Antibody mutations against the sulfur carrier protein ThiS

The target, ThiS from Moorella: MKVLLNGREEDVPTSVTIEQLLNSKKITPGAVIVVVNSEVVKRELWPDFVIKEQDQVEVIRIVGGG

The starting antibody Fv, with heavy (HC) and light (LC) chains each numbered sequentially: VH: QVQLQQSGDDLVKPGASVKLSCKASGYTFTKYPMDWIKQRPGQGLEWIGRIFVRIRETYYNEIFKGKATLTVDISSSTAYIQLSSLSSEDSAVYFCARYDLLISALDYWGQGTSVTVSS VL: DIQMTQSPASLSASVGETVTITCRTSGDVSTWLAWYQQKQGKSPQLLVYNADDLADGVPSRFSGSGSVTQYTLKISSLQPEDFGNYYCQHFWTDPPTFGGGTKVEIK

A model of the two together, with the target as the first chain:
Amino acid sequence: MKVLLNGREEDVPTSVTIEQLLNSKKITPGAVIVVVNSEVVKRELWPDFVIKEQDQVEVIRIVGGG
Amino acid sequence: QVQLQQSGDDLVKPGASVKLSCKASGYTFTKYPMDWIKQRPGQGLEWIGRIFVRIRETYYNEIFKGKATLTVDISSSTAYIQLSSLSSEDSAVYFCARYDLLISALDYWGQGTSVTVSS
Amino acid sequence: DIQMTQSPASLSASVGETVTITCRTSGDVSTWLAWYQQKQGKSPQLLVYNADDLADGVPSRFSGSGSVTQYTLKISSLQPEDFGNYYCQHFWTDPPTFGGGTKVEIK
Repeated sequence: MKVLLNGREEDVPTSVTIEQLLNSKKITPGAVIVVVNSEVVKRELWPDFVIKEQDQVEVIRIVGGG
Repeated sequence: QVQLQQSGDDLVKPGASVKLSCKASGYTFTKYPMDWIKQRPGQGLEWIGRIFVRIRETYYNEIFKGKATLTVDISSSTAYIQLSSLSSEDSAVYFCARYDLLISALDYWGQGTSVTVSS
Repeated sequence: DIQMTQSPASLSASVGETVTITCRTSGDVSTWLAWYQQKQGKSPQLLVYNADDLADGVPSRFSGSGSVTQYTLKISSLQPEDFGNYYCQHFWTDPPTFGGGTKVEIK
């Protein structure tokens, strides 16, 4: 299916979750914030958050700092 | 260790319904979706559907919509499949299998439950 | 739906031989593909995920490869416990369909 990932159209698996998408791109979960359709999705929801066709997904790297 | 213990085999009459269970142990039940798979005698594997346990959302193979209903009981760590309006085509072994989101595969399978629909 | 065509449907081989099983997909599954072994009367067991990653506890004589629409499972130095049925499954589109299976028999 087609989604917008960081402003670019990309093919992803149907019914893919945020967790699966990040893992498939080898992205460390603690290193990013994920925004879907302008709403931040909390990390504990990523395993259950199924991405839909034409969703606008932004993966934003967190610069360290604690 | 991960175990999926399925309910005992059933002999059922045409037109009836049956509800099969799959009890999970050895892992956090809510963290993994559960898939169900059908295998008719001497034949290959057919994916029925998936339930995301924590949120109880279900995804079905179109050919099983109206036939299969997937549910869970989180308190008992048990997944269920209900098969309705049984016919001879429903005679099969039914497997539950854990979907591991980190590897995108079915990593642990139950032992299977045989359903036989008498004529 | 993506159709999964396994070949051969069956093969006979001697202990110690190397065998190759092919899974051809009707659409690109981008390495989202698993292989399972099912011995007679038993449930399937995961061998390979992501096309080429070996599952825990699976002997190194098993290996997976492939991309796009053609994927292979190779069994080097076939052992008596390797006889049974083998299935591929993709996870790219819904439904995540299985191949028709390959039966591996002792010669």

All structures and binding effects here are computed predictions, not laboratory measurements.

Step 1. What do HC Ile55→Thr, HC Ala105→Gly and LC Thr31→Ser do together?

Prediction: They are harmless in silico. In CDR-H2, threonine rests against target Asp48 as isoleucine did, and the other two positions make no steady contact before or after. The starting design remains the parent sequence, which changes only when a variant outperforms it.

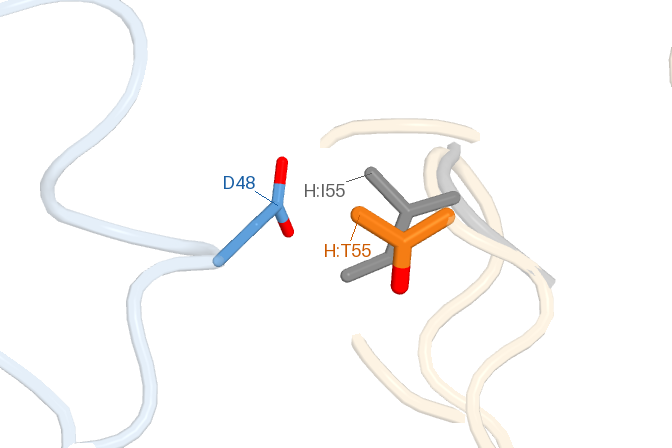
HC Ile55→Thr beside target Asp48, with the old side chain gray, the new one orange and the target blue. Each close-up shows one of several predicted models, with close polar atoms joined by dashes; the text goes by what most predictions agree on, which may be fewer bonds.

Step 2. How does HC Ser104→Glu, in CDR-H3, fare?

Prediction: It underperforms badly in silico. Serine hydrogen-bonds to target Gln20, whereas the glutamate variant cannot be placed reliably on the target. A long, charged side chain probably fits poorly where a small hydroxyl sufficed.

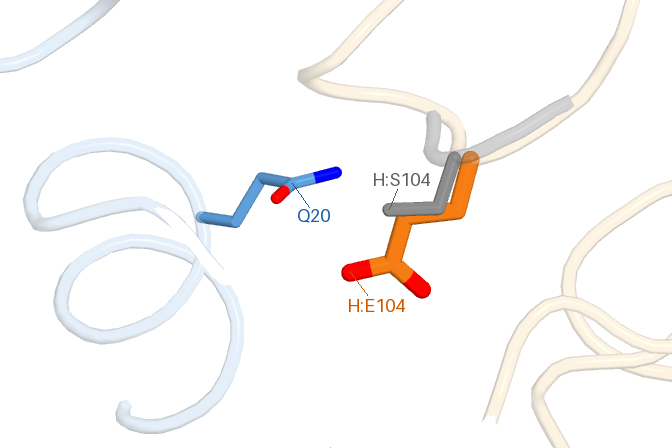
HC Ser104→Glu with target Gln20.

Step 3. What follows from HC Ile55→Leu with HC Leu101→Ser?

Prediction: The pair is predicted to be very harmful, leaving no dependable complex. HC Leu101, in CDR-H3, lies against target Gln20 and Pro47, and serine offers much less nonpolar surface. That seems the likelier cause, though the change beside target Asp48 is not separated from it.

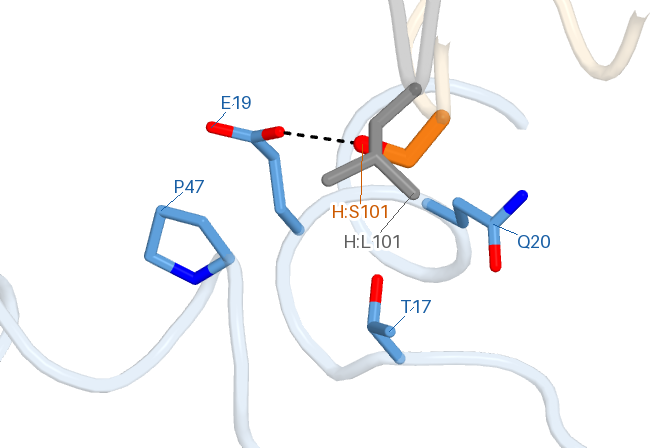
HC Leu101→Ser among target Thr17, Glu19, Gln20 and Pro47.

Step 4. What is the effect of LC Thr93→Asp, in CDR-L3?

Prediction: It is predicted to improve binding and joins the parent sequence. Both residues only graze target Thr14, so the contacts do not explain why the added negative charge is favored.

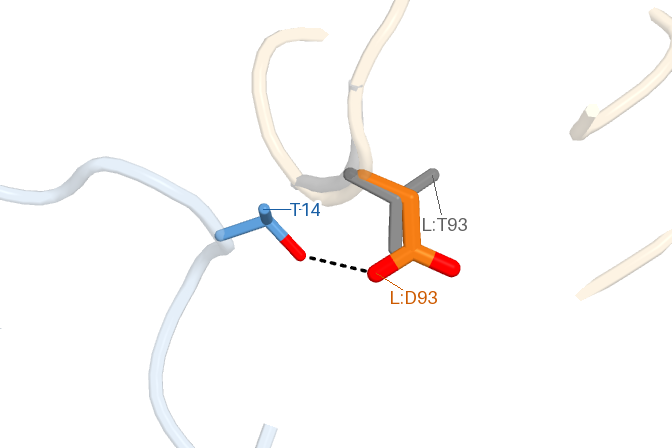
LC Thr93→Asp next to target Thr14.

Step 5. How do HC Leu102→Val and LC Phe91→Ile compare with the parent sequence?

Prediction: Modelled binding is about unchanged, and neither is kept. HC Leu102 packs against target Glu19 and makes a backbone hydrogen bond to target Asn23; the shorter valine only brushes both, apparently at little cost. LC position 91 hardly reaches target Pro13 with either residue.

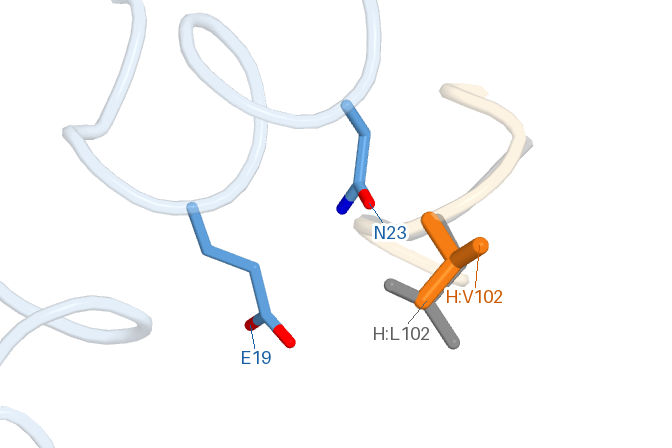
HC Leu102→Val with target Glu19 and Asn23.

Step 6. What happens with HC Arg54→Tyr, HC Leu101→Arg and LC Asp94→Leu?

Prediction: They are predicted to impair binding severely, and no reliable arrangement emerges. Tyrosine cannot reproduce the salt bridge from HC Arg54 to target Asp48, nor leucine the hydrogen bond from LC Asp94 to target Ser15. Arginine also brings length and charge beside target Pro47. Any of these could contribute.

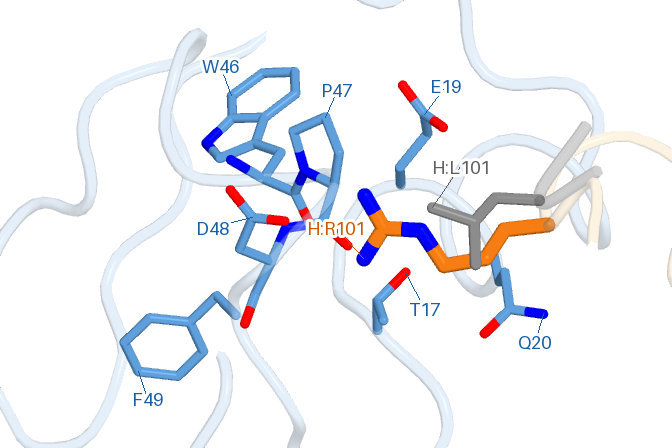
HC Leu101→Arg, laid onto the parent's pose, with target Thr17, Glu19, Gln20, Trp46, Pro47, Asp48 and Phe49.

Step 7. What about HC Tyr59→Trp with HC Leu101→Ala?

Prediction: This variant greatly underperforms in silico, and its placement is uncertain. Tryptophan enlarges the CDR-H2 ring that meets target Val50, while alanine trims the side chain covering target Gln20 and Pro47. Crowding, a cavity or both may be responsible.

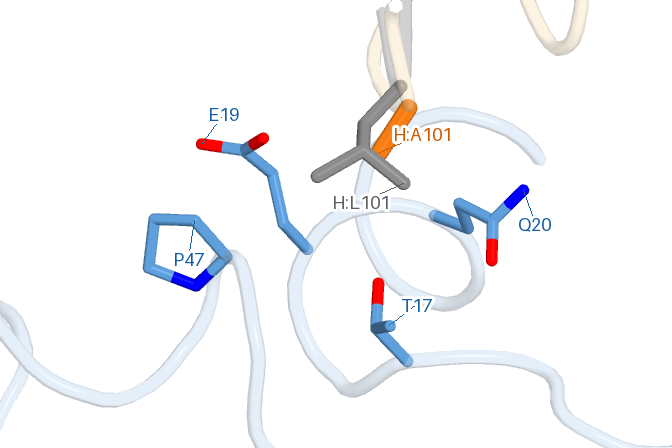
HC Leu101→Ala among target Thr17, Glu19, Gln20 and Pro47.

Step 8. How does HC Leu101→Asn fare alongside LC Asp93→Thr?

Prediction: The combination is predicted to be harmful. Asparagine contacts target Glu19 and Gln20, hydrogen-bonding to the former and to the backbone of target Pro47, and HC Leu102 gains packing against target Asn23. These additions may not repay the lost nonpolar contact with the proline. However, the LC mutation, still skimming target Thr14, undoes step 4 and could itself explain the decline.

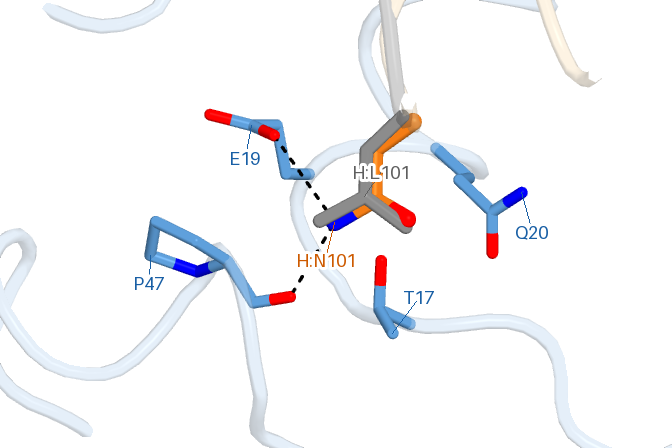
HC Leu101→Asn among target Thr17, Glu19, Gln20 and Pro47.

Step 9. What does HC Leu101→Phe do alone?

Prediction: Computed binding falls sharply, with no convincing pose. Hydrophobicity alone is evidently insufficient: the space by target Gln20 and Pro47 seems to suit branched leucine better than a broad, rigid ring.

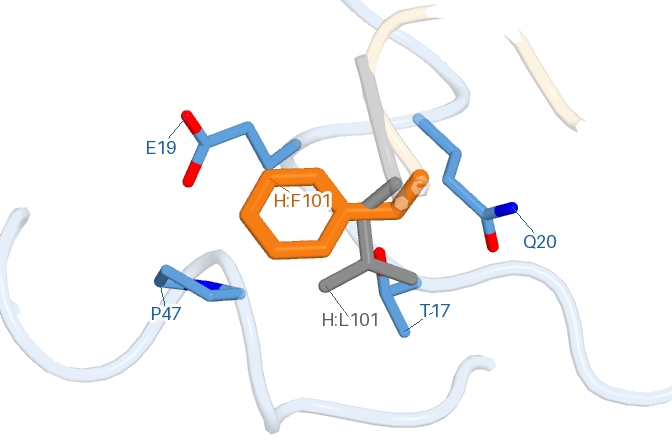
HC Leu101→Phe among target Thr17, Glu19, Gln20 and Pro47.

Step 10. What comes of HC Phe52→Leu with HC Arg54→Trp, both in CDR-H2?

Prediction: They are predicted to be very harmful, and the complex becomes uncertain. HC Phe52 lay against target Thr17 and Val50, while HC Arg54 paired with target Asp48 and hydrogen-bonded to the backbone of target Glu44. Losing the ring, the positive charge or both could be the cause.

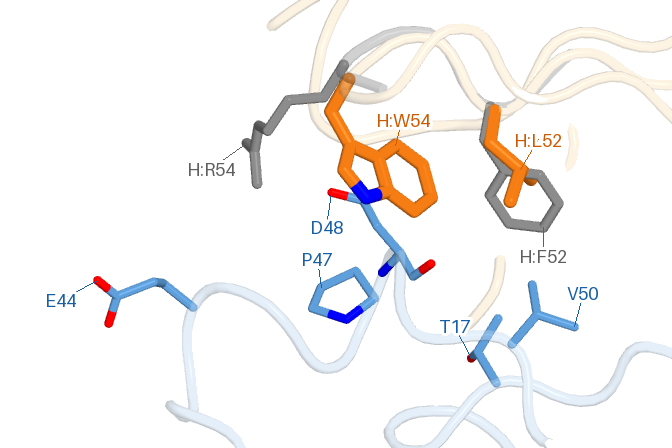
HC Arg54→Trp and Phe52→Leu, laid onto the parent's pose, with target Thr17, Glu44, Pro47, Asp48 and Val50.

Step 11. What happens with HC Ile55→Asn and HC Leu106→Glu?

Prediction: The pair outperforms the parent sequence in silico, and both are carried forward. Asparagine eases away from target Asp48, which HC Phe52 now contacts, while LC Trp32 loses its packing against target Ser24. HC position 106 has no steady contact either way. Repacking around the aspartate may help, but neither mutation can be credited alone.

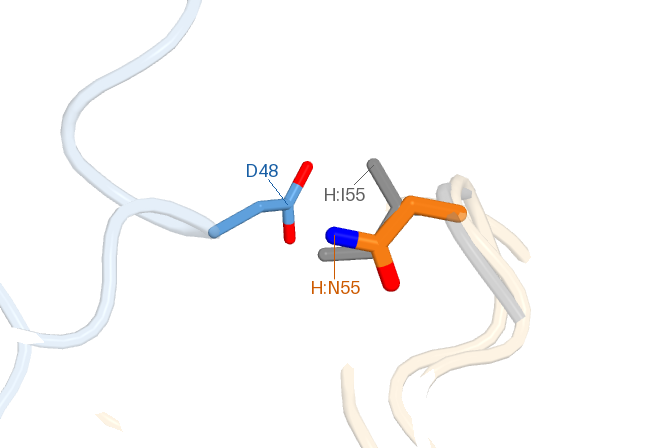
HC Ile55→Asn beside target Asp48.

Step 12. What is the effect of HC Ser104→Val?

Prediction: It is predicted to impair binding. Valine loses the hydrogen bond to target Gln20, although the HC Leu101 backbone gains one, and LC Asp94 loses a hydrogen bond to target Thr14. With step 2, this suggests that the position favors a side chain both small and polar.

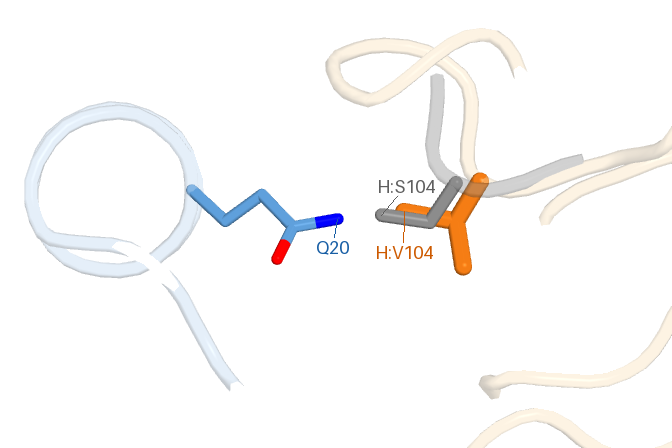
HC Ser104→Val with target Gln20.

Step 13. How do HC Tyr59→Trp, HC Tyr99→Asn and LC Phe91→Thr fare?

Prediction: They underperform by a wide margin in silico, yielding no trustworthy pose. Asparagine may be too short to replace the hydrogen bond from HC Tyr99 to target Gln20. Tryptophan again adds bulk by target Val50, and threonine removes a ring that scarcely met target Pro13. Their separate effects are unknown.

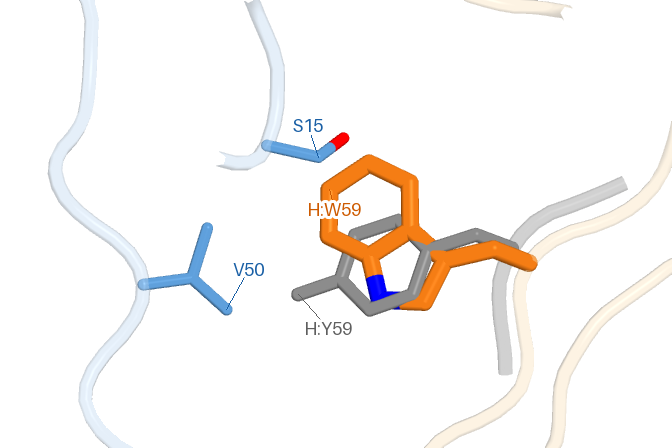
HC Tyr59→Trp with target Ser15 and Val50.

Step 14. What does HC Leu102→Tyr do?

Prediction: It is predicted to be harmful. Tyrosine still lies against target Glu19, now joined by HC Leu101, but the backbone hydrogen bond to target Asn23 disappears. Valine gave up that bond without evident cost in step 5, so tyrosine's bulk is the more plausible problem.

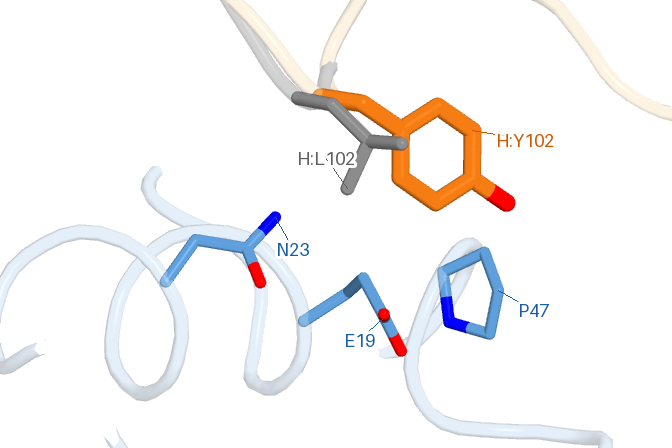
HC Leu102→Tyr with target Glu19, Asn23 and Pro47.

Step 15. What follows from HC Leu101→His, HC Ser104→Val and LC Asp93→Ser?

Prediction: A large loss of binding is expected. Histidine hydrogen-bonds to target Glu19 and, through its backbone, to target Gln20, but leaves target Pro47. Valine again forfeits the serine's hydrogen bond. LC Ser93 stays peripheral, while LC Trp92 and Asp94 each lose a hydrogen bond to target Thr14. The drop exceeds that for valine alone, implicating at least one of its companions.

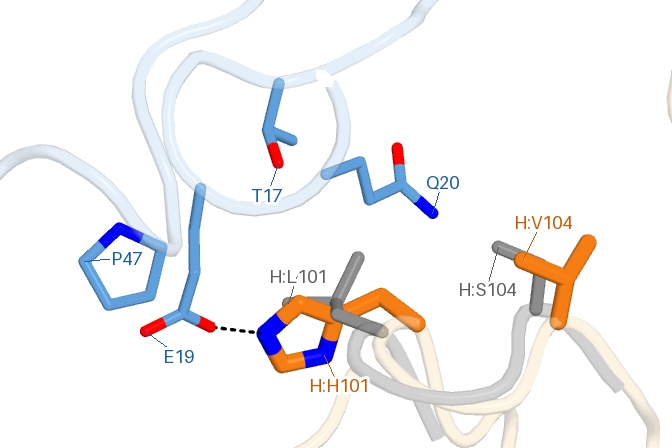
HC Leu101→His and Ser104→Val among target Thr17, Glu19, Gln20 and Pro47.

Step 16. What about HC Ile103→Lys with LC Val29→Ile and LC Thr31→Asn?

Prediction: The set is predicted to be helpful, and all three enter the parent sequence. None of these CDR-H3 and CDR-L1 positions steadily touches the target before or after, but HC Leu101 gains a backbone hydrogen bond to target Gln20. An indirect adjustment of loop shape is possible, with no single mutation identifiable as its source.

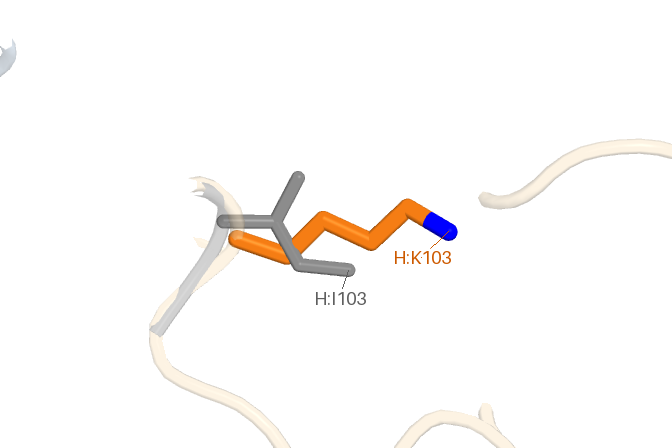
HC Ile103→Lys, with no target residue near enough to draw.

Step 17. How does HC Phe52→Tyr compare?

Prediction: It underperforms in silico. The ring keeps target Thr17 and Val50 but loses target Asp48, suggesting that accommodating the extra hydroxyl shifts it unfavorably.

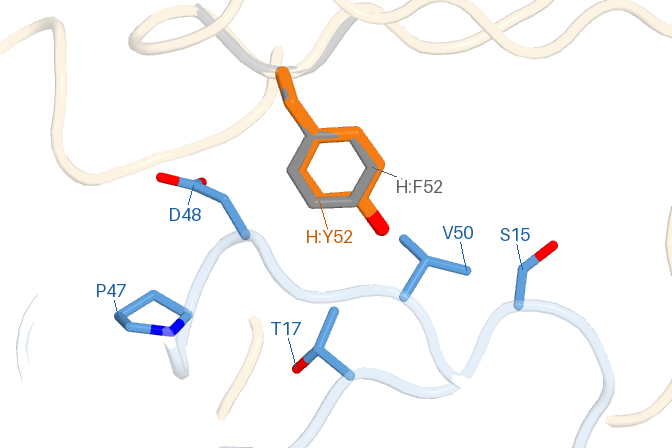
HC Phe52→Tyr with target Ser15, Thr17, Pro47, Asp48 and Val50.

Step 18. What do HC Phe52→Leu, HC Leu101→Phe and HC Leu102→Ile do together?

Prediction: They are predicted to impair binding greatly, and no credible complex results. All remain hydrophobic, but they reshape side chains fitted against target Thr17, Glu19, Gln20, Asn23, Pro47, Asp48 and Val50. Given step 9, HC Leu101→Phe could suffice to explain this.

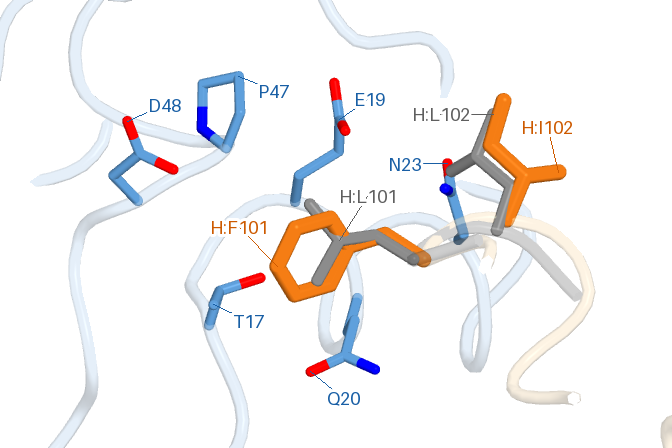
HC Leu101→Phe and Leu102→Ile with target Thr17, Glu19, Gln20, Asn23, Pro47 and Asp48.

The best design overall comes from step 16: VH: QVQLQQSGDDLVKPGASVKLSCKASGYTFTKYPMDWIKQRPGQGLEWIGRIFVRNRETYYNEIFKGKATLTVDISSSTAYIQLSSLSSEDSAVYFCARYDLLKSAEDYWGQGTSVTVSS VL: DIQMTQSPASLSASVGETVTITCRTSGDISNWLAWYQQKQGKSPQLLVYNADDLADGVPSRFSGSGSVTQYTLKISSLQPEDFGNYYCQHFWDDPPTFGGGTKVEIK

It carries HC Ile55→Asn, Ile103→Lys and Leu106→Glu, plus LC Val29→Ile, Thr31→Asn and Thr93→Asp. It far outperforms the starting design in silico, with moderate confidence in its modelled interface.

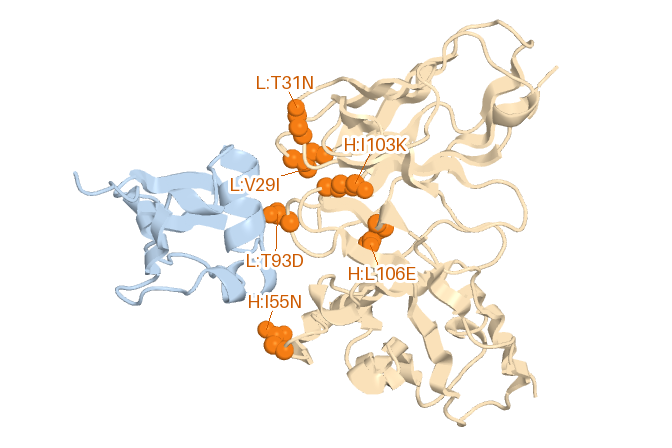
The final complex, with the target pale blue, the binder pale orange and side chains that differ from the start as orange spheres.

For this target, the predictions favor a CDR-H3 gathered around target Gln20: leucine at HC 101, also reaching target Pro47, hydroxyls from HC Tyr99 and Ser104, and a modest aliphatic residue at HC 102. In CDR-H2, they favor phenylalanine at HC 52, with HC Arg54 pairing with target Asp48 and HC Tyr59 against target Val50. LC Trp32, Trp92 and Asp94 supply rings and hydrogen bonds along target Asp11 to Ser15. Support is firmest for HC 52, 101, 102 and 104, which were mutated singly; the two tryptophans were never varied.

The predicted gains come from mutations at the rim of the interface or outside it. The predictions discourage aromatic bulk at HC 101 or 102, a ring hydroxyl at HC 52, and glutamate or valine at HC 104. Less certainly, they also disfavor small or polar residues at HC 101 and removing the charge at HC 54.